The target is a sensor of an ECF-type sigma factor from Flavobacterium sp., possibly a single domain of it.

Target sequence: MEKIKAMKVAFITNELALTPDESAKFWPLYNDFETKQKTLRREMASSYKNRRQSGPMENLSEKDAAVALAKMEENEEQMHQLRRKFVADLRNVLPPAKILKLKKAEEDFNKKLLQQYREKARRR

Starting binder: SKLAELAAELRAAVDRAENGEGDYSEIVDAVKKSGDKELLEIVKYWLDQPDDPLDYIKDLIKDLENAQ

Backbone model:
């Protein structure tokens, strides 16, 4: 886990061409955002699991359905606000062009992990 | 083959997780059964990601199927 996280830092730093100053400001923001995303995703998954354990959706009272829908809407809004704050924070640190590259850099890192694993497996 | 067997186990485990019939532990167990410790670390990393963790597993499955 720690080795892969270090590889991610090196890869994204290189792909976005982060300067030392940009990197020092970017990574705390990125890590904080990731932590908050994970927490919210766990809460959303837990809410889904609890509704399922309470029985089929067709047995849900209209009052309980309204509460569940409101919670789902609240969770989606919280995720939206987390992403907005993250981008707003990044705009103080990075030029917009580098911010736009982040999503593809993340996708490319995961592709590289798979490619590197396959290269090693082929040699075995 | 071992790769085809792993791909089939992962596909079944992913399908169950998406249908709410299981959790990510079946995915981890399938990779443990393969004995590939490096792949296990990668899969655990992907399952810990905040977005789209199963999409990465699906990409792995396709890669294993195509490596045949």

All structures here are modelled, and every outcome is a prediction from the modelled interface rather than a measurement.

## Trial 1: P50Y/D51P/Y56D

The binder's loop residue Pro50 rests on the target's Glu34, Gln37 and Lys38, and its neighbour Asp51 forms salt bridges with Arg41 and Arg83. In binder helix 4, Tyr56 hydrogen-bonds to the target's Asn110. Relative to the starting design, predicted affinity is lowered. Tyr50 reaches the target's Glu76 and Met79, and Asp56 pairs with Lys111, but Pro51 only grazes Arg83. The new contacts may not repay the loss of a negative charge beside the arginines.

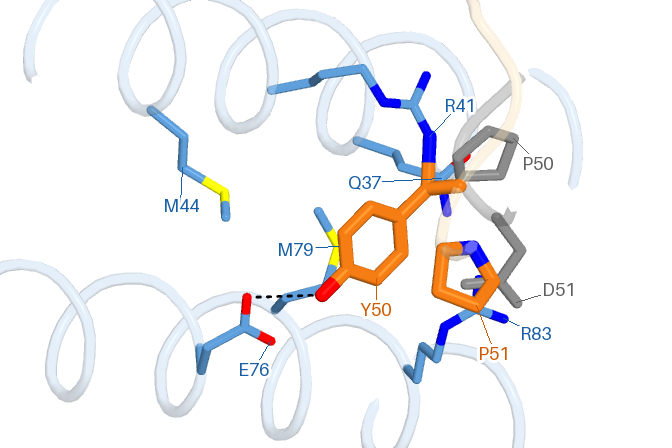
P50Y/D51P near the target's Gln37, Arg41, Glu76, Met79 and Arg83, with the old binder laid onto the new pose; old side chains are gray, new ones orange and target residues blue. Here and below, any dashes link polar atoms that lie close in one sampled model; the text follows the consensus of the predictions, so the two can differ.

## Trial 2: Y45T/Y56F

Tyr45, in binder helix 3, lies against the target's Met1, Ile4, Phe109 and Leu113, while Tyr56 meets Asn110. Under these mutations, computed affinity moves downward. Thr45 keeps only the target's Ile4 and Leu113, and Phe56 touches Asn110 without a hydrogen bond. Threonine is probably too short to cover this hydrophobic patch.

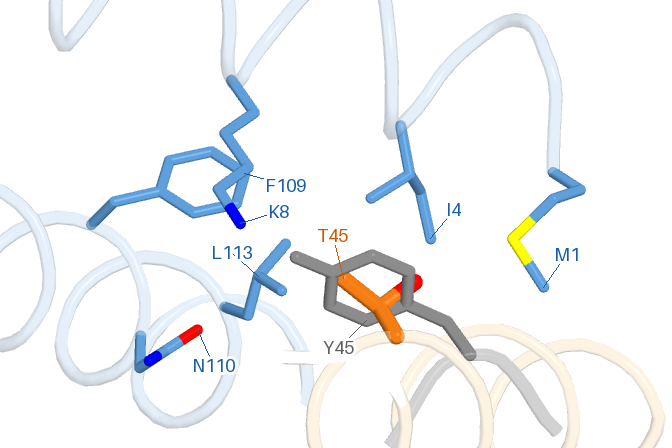
Y45T with the target's Met1, Ile4, Phe109 and Leu113.

## Trial 3: Y56T/L60F/D63M

All of these sit in binder helix 4. Tyr56 contacts the target's Asn110, Leu60 brushes Leu114, and Asp63 touches Leu114 and pairs with Arg118. Per the model, binding declines. Phe60 and Met63 both reach the target's Leu114 and Tyr117, but the salt bridge goes and Thr56 hardly meets Asn110. The added hydrophobic contact apparently fails to compensate, though no single cause is isolated.

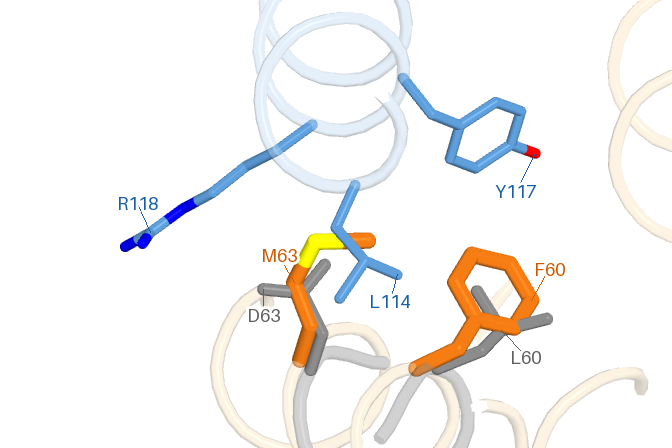
L60F/D63M with the target's Leu114, Tyr117 and Arg118.

## Trial 4: L3R/P50D/Y56F

The binder's Leu3, in helix 1, has no stable contact. Pro50 sits on the target's Glu34, Gln37 and Lys38, its backbone bonded to Arg41, and Tyr56 bonds to Asn110. The model says this set weakens the interface. Arg3 just reaches the target's Ala121, Phe56 stays on Asn110, and Asp50 keeps only Gln37. The lost packing and backbone bond at position 50 are plausible costs.

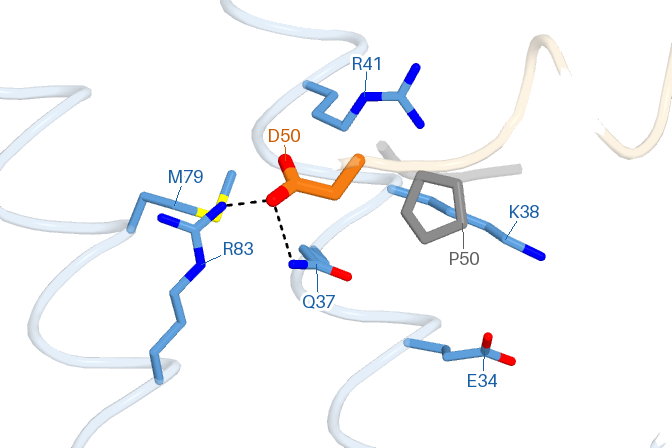
P50D with the target's Glu34, Gln37, Lys38 and Arg41.

## Trial 5: D36R/D48N/A67V

The binder's loop residue Asp36 hydrogen-bonds to the target's Tyr117 and pairs with Arg124. Asp48, in binder helix 3, pairs with the target's Lys38, while Ala67 in helix 4 makes no lasting contact. In this variant, predicted recognition is poorer than in the best design so far. Arg36 and Asn48 only skim the target, and Val67 stays clear. Removing acids that face basic residues likely explains the decline.

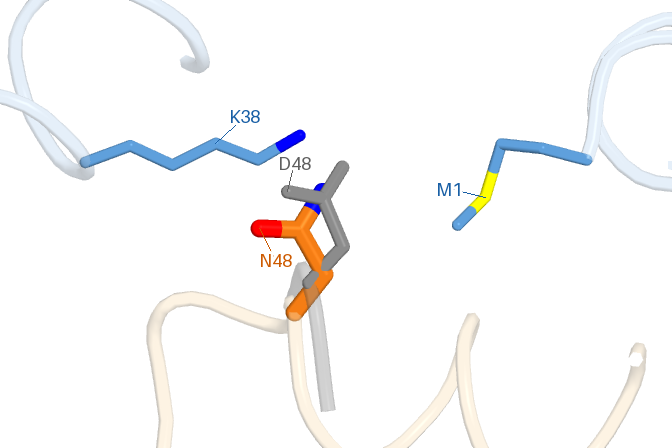
D48N with the target's Met1 and Lys38.

## Trial 6: D51N/L54D

The binder's Asp51 bridges to the target's Arg41 and Arg83, and Leu54 in helix 4 is off the interface. With these mutations, the binder is expected to grip the target less well. Asn51 only brushes the target's Arg41, and Asp54 gains nothing. Asparagine is about the size of aspartate but neutral, which suggests that charge matters here. An acid at 54 could also disturb the binder's fold.

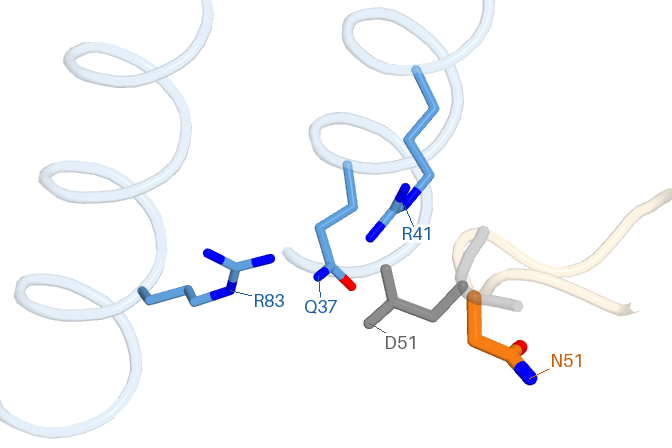
D51N with the target's Gln37, Arg41 and Arg83.

## Trial 7: E21I/K44E/Y45K

The binder's loop residue Glu21 grazes the target's Arg52. In binder helix 3, Lys44 grazes the target's Met1, and Tyr45 covers the patch around Ile4 and Phe109. Relative to the best design so far, predicted affinity is sharply lowered. Ile21 makes only faint contacts and Glu44 no steady ones. Lys45 pairs with the target's Glu34, but retains only Ile4 of the patch and sits near the like-charged Lys8. Trading an aromatic ring for a positive charge is probably costly here.

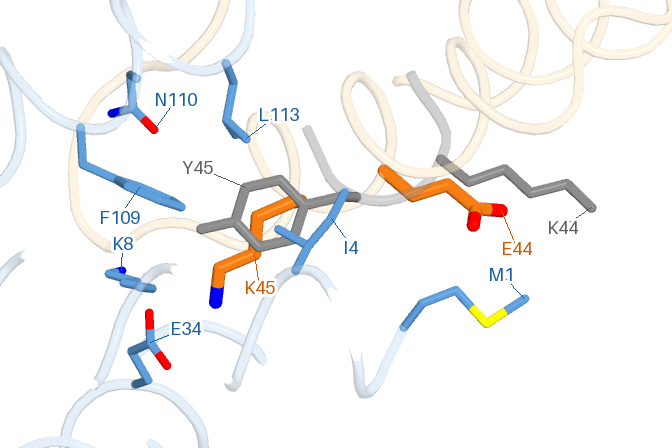
K44E/Y45K with the target's Met1, Ile4, Lys8, Glu34 and Phe109.

## Trial 8: E41D/D52E/Y56F

Glu41, in binder helix 3, hydrogen-bonds to the backbone of the target's Met1. The binder's loop residue Asp52 has no steady partner, and Tyr56 bonds to the target's Asn110. Under these mutations, computed affinity hardly moves, and they are not kept. Asp41 and Phe56 give up their hydrogen bonds, and Glu52 stays free, so neither bond seems essential. The declines in trials 2 and 4 therefore probably come from the mutations accompanying Y56F.

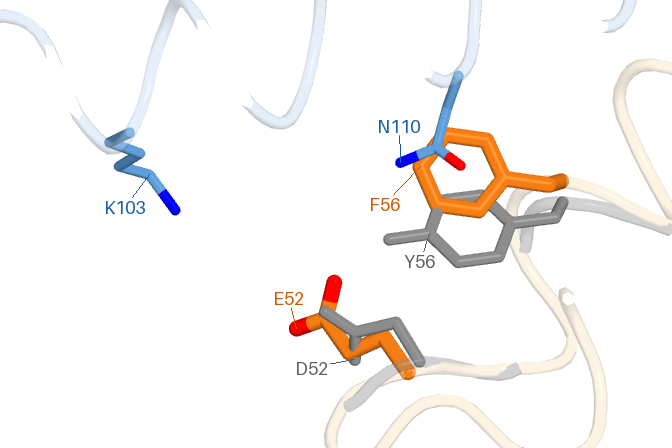
D52E/Y56F with the target's Lys103 and Asn110.

## Trial 9: G20Q/P50R

The backbone of the binder's loop residue Gly20 bonds to the target's Arg52, and Pro50 lies against Glu34, Gln37 and Lys38. Per the model, binding moves downward. Gln20 loses touch with the target, while Arg50 forms salt bridges to the target's Glu34 and Glu106 and keeps the backbone bond to Arg41. These contacts do not readily explain the decline, although replacing a loop glycine can strain the backbone.

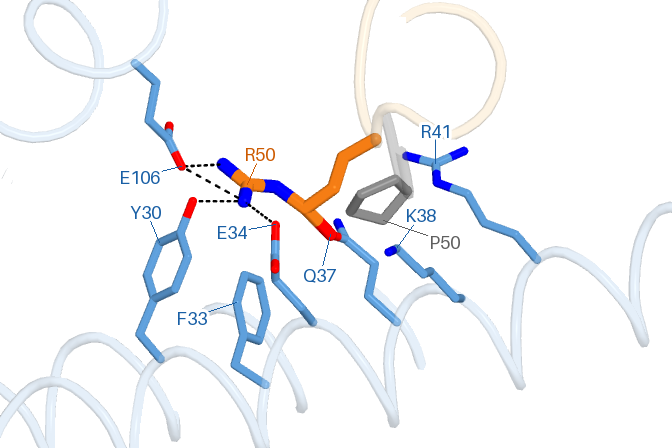
P50R with the target's Phe33, Glu34, Gln37, Arg41 and Glu106.

## Trial 10: L39A/Q49F

In binder helix 3, Leu39 leans on the target's Tyr117, and Gln49 hydrogen-bonds to Lys8. The model says this pair strengthens the interface, and it replaces the start as the best design so far. Ala39 still touches the target's Tyr117. Phe49 spreads across the target's Met1, Lys5, Glu34 and Lys38, and its backbone bonds to Arg41. A ring can pack against the carbon stems of charged side chains, which may account for the gain, though Q49F is not tested alone.

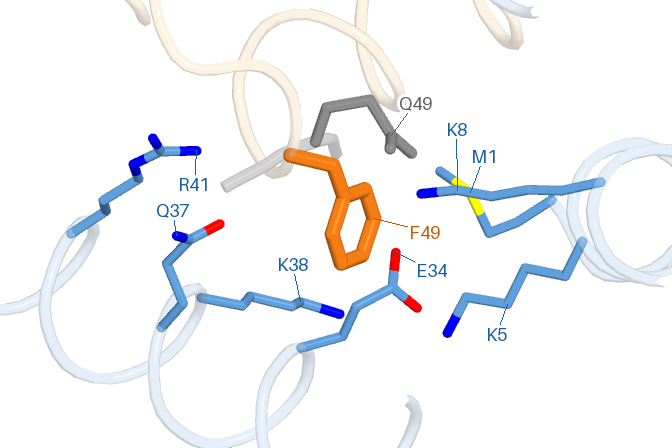
Q49F with the target's Met1, Lys5, Lys8, Glu34, Lys38 and Arg41.

## Trial 11: D36Y/E38Q/Y45K

The binder's Asp36 contacts the target's Tyr117 and Arg124, and Glu38 in helix 3 pairs with Lys120 and Arg124. Binder Tyr45 covers its hydrophobic patch and now also bonds to the target's Lys8. In this variant, predicted recognition is far poorer than in the best design so far. The model finds no reliable placement for the binder, so new contacts cannot be read. Losing the acids and the ring together plausibly removes separate anchors at once.

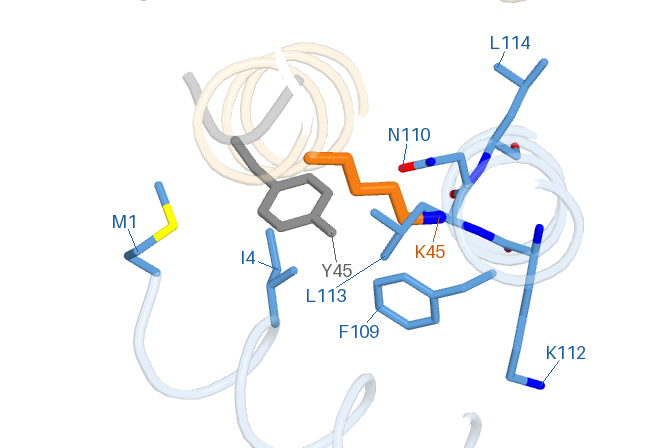
Y45K with the target's Met1, Ile4, Phe109 and Leu113, the variant laid onto the earlier design's pose.

## Trial 12: I42V/D51L/L60F

Ile42, in binder helix 3, touches the target's Tyr117. Binder Asp51 pairs with the target's Arg41 and Arg83, and Leu60 now rests on Leu114 and Tyr117. With these mutations, the modelled grip is weaker. Val42 loses the target's Tyr117, Leu51 only skims the arginines, and Phe60 adds no new partner. The shorter side chain at 42 and the missing charge at 51 may both contribute.

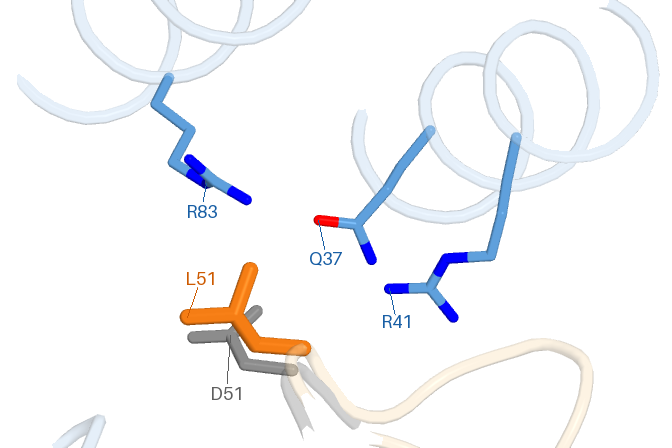
D51L with the target's Gln37, Arg41 and Arg83.

## Trial 13: E9D/E38D/P50A

Glu9, in binder helix 1, is away from the target. Binder Glu38 pairs with the target's Lys120 and Arg124, and Pro50 now touches Asn110 while its backbone bonds to Arg41. Relative to the best design so far, predicted affinity is raised, and these mutations are carried forward.

Asp9 stays clear, Asp38 still pairs with the target's Lys120, and Ala50 keeps the backbone bond. Elsewhere, the binder's Glu21 and Asp23 settle on the target's Tyr48, and Glu21 pairs with Arg51. The mutated residues gain no partners, so the benefit may come from a small shift in fit.

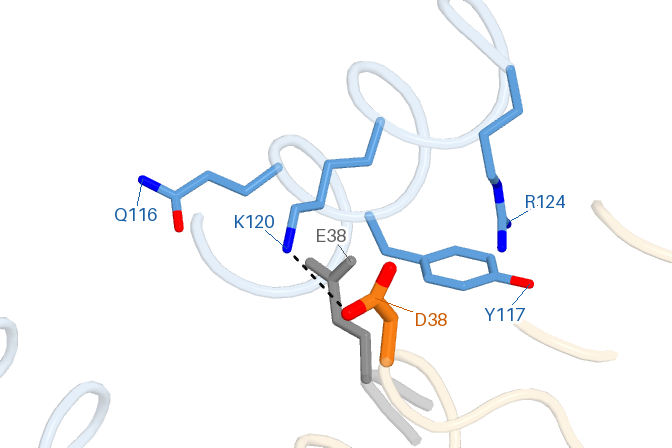
E38D with the target's Tyr117, Lys120 and Arg124.

## Trial 14: W46Y/D48V/D51W

Trp46, in binder helix 3, lies on the target's Asn110, Leu113 and Leu114. Binder Asp48 now pairs with the target's Lys38 and Arg42, and Asp51 with Arg41, Arg83 and Lys103. Under these mutations, computed affinity falls. Tyr46 bonds to the backbone of the target's Asn110 but leaves the leucines. Val48 and Trp51 touch the target without salt bridges. Both the smaller ring and the lost charges likely matter.

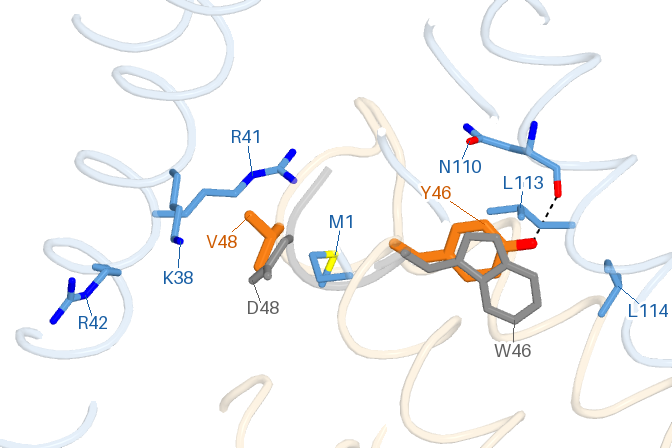
W46Y/D48V with the target's Lys38, Arg42, Asn110, Leu113 and Leu114.

## Trial 15: E41Y/F49N/A50D

The binder's Glu41 contacts the target's Met1 and Ile4, Phe49 lies across Lys5, Glu34 and Lys38, and the Ala50 backbone bonds to Arg41. Per the model, binding moves downward. Tyr41 packs along the start of the target chain, but Asn49 makes only glancing contacts. Asp50 bonds to the target's Asn110 instead of Arg41. The result fits a useful role for the ring at 49, without isolating it.

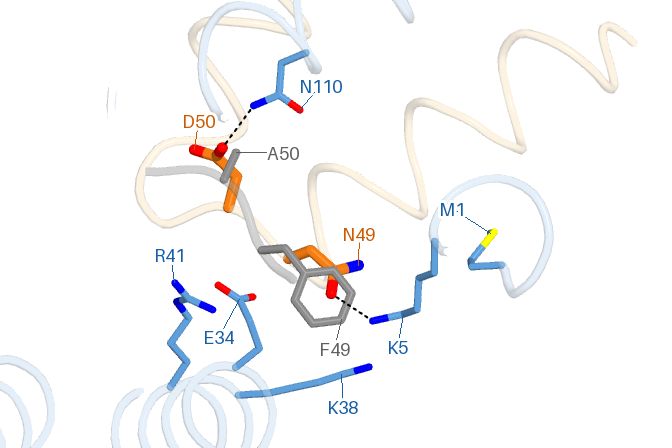
F49N/A50D with the target's Lys5, Glu34, Lys38, Arg41 and Asn110.

## Trial 16: Y24N/L47I/D63V

Tyr24, in binder helix 2, has no stable contact, and Leu47 in helix 3 brushes the target's Arg41. Binder Asp63 pairs with the target's Arg118. The model says this set strengthens the interface, and it is kept.

Asn24 and Ile47 change little in their contacts. Val63 trades the salt bridge for packing on the target's Leu114, Tyr117 and Arg118, and the binder's Leu64 also reaches Tyr117. Hydrophobic packing may suit this spot. However, Met63 had the same partners in trial 3, so valine's compactness or the accompanying mutations may make the difference.

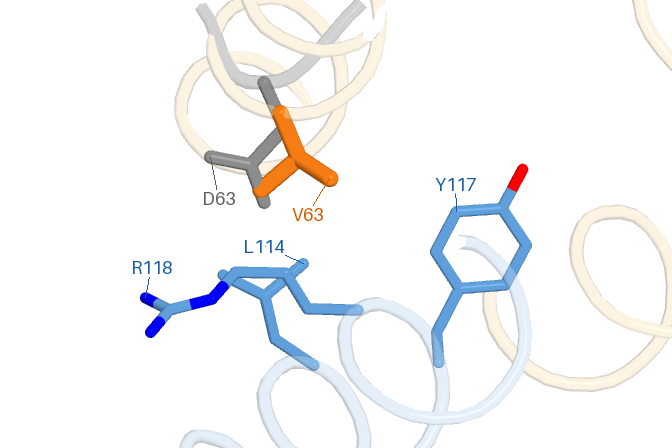
D63V with the target's Leu114, Tyr117 and Arg118.

## The final design

The best design overall carries E9D/Y24N/E38D/L39A/L47I/Q49F/P50A/D63V. It is predicted to bind far better than the start, with a confidently modelled interface.

Final binder: SKLAELAADLRAAVDRAENGEGDNSEIVDAVKKSGDKDALEIVKYWIDFADDPLDYIKDLIKVLENAQ

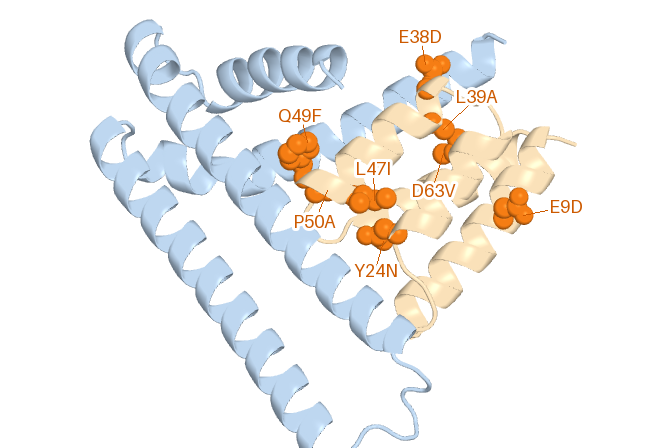
The final complex, with the target pale blue, the binder pale orange and side chains that differ from the start as orange spheres.

## What the target wants

The predictions favor aromatic packing from binder helix 3. Tyr45 covers the target's Met1, Ile4, Phe109 and Leu113, Trp46 meets Asn110 and Leu114, and Phe49 lies across Lys5, Glu34 and Lys38. Around the target's Leu114 and Tyr117, they favor aliphatic side chains such as the binder's Ala39, Ile42, Leu60, Val63 and Leu64.

They also favor acids facing the target's basic residues. Binder Asp36 and Asp38 serve the target's Lys120 and Arg124, Asp48 serves Lys38 and Arg42, and Asp51 serves Arg41, Arg83 and Lys103. At binder position 50, alanine or proline keeps a backbone bond to the target's Arg41, while the hydrogen bonds from binder positions 41 and 56 appear dispensable.

The changes to avoid, on these predictions, are shrinking or charging binder position 45, removing the acid at 36, 38, 48 or 51, and placing a bulky or charged residue at 50. Since every trial combines mutations, these preferences are inferences, best supported where they recur, as at 45 and 51.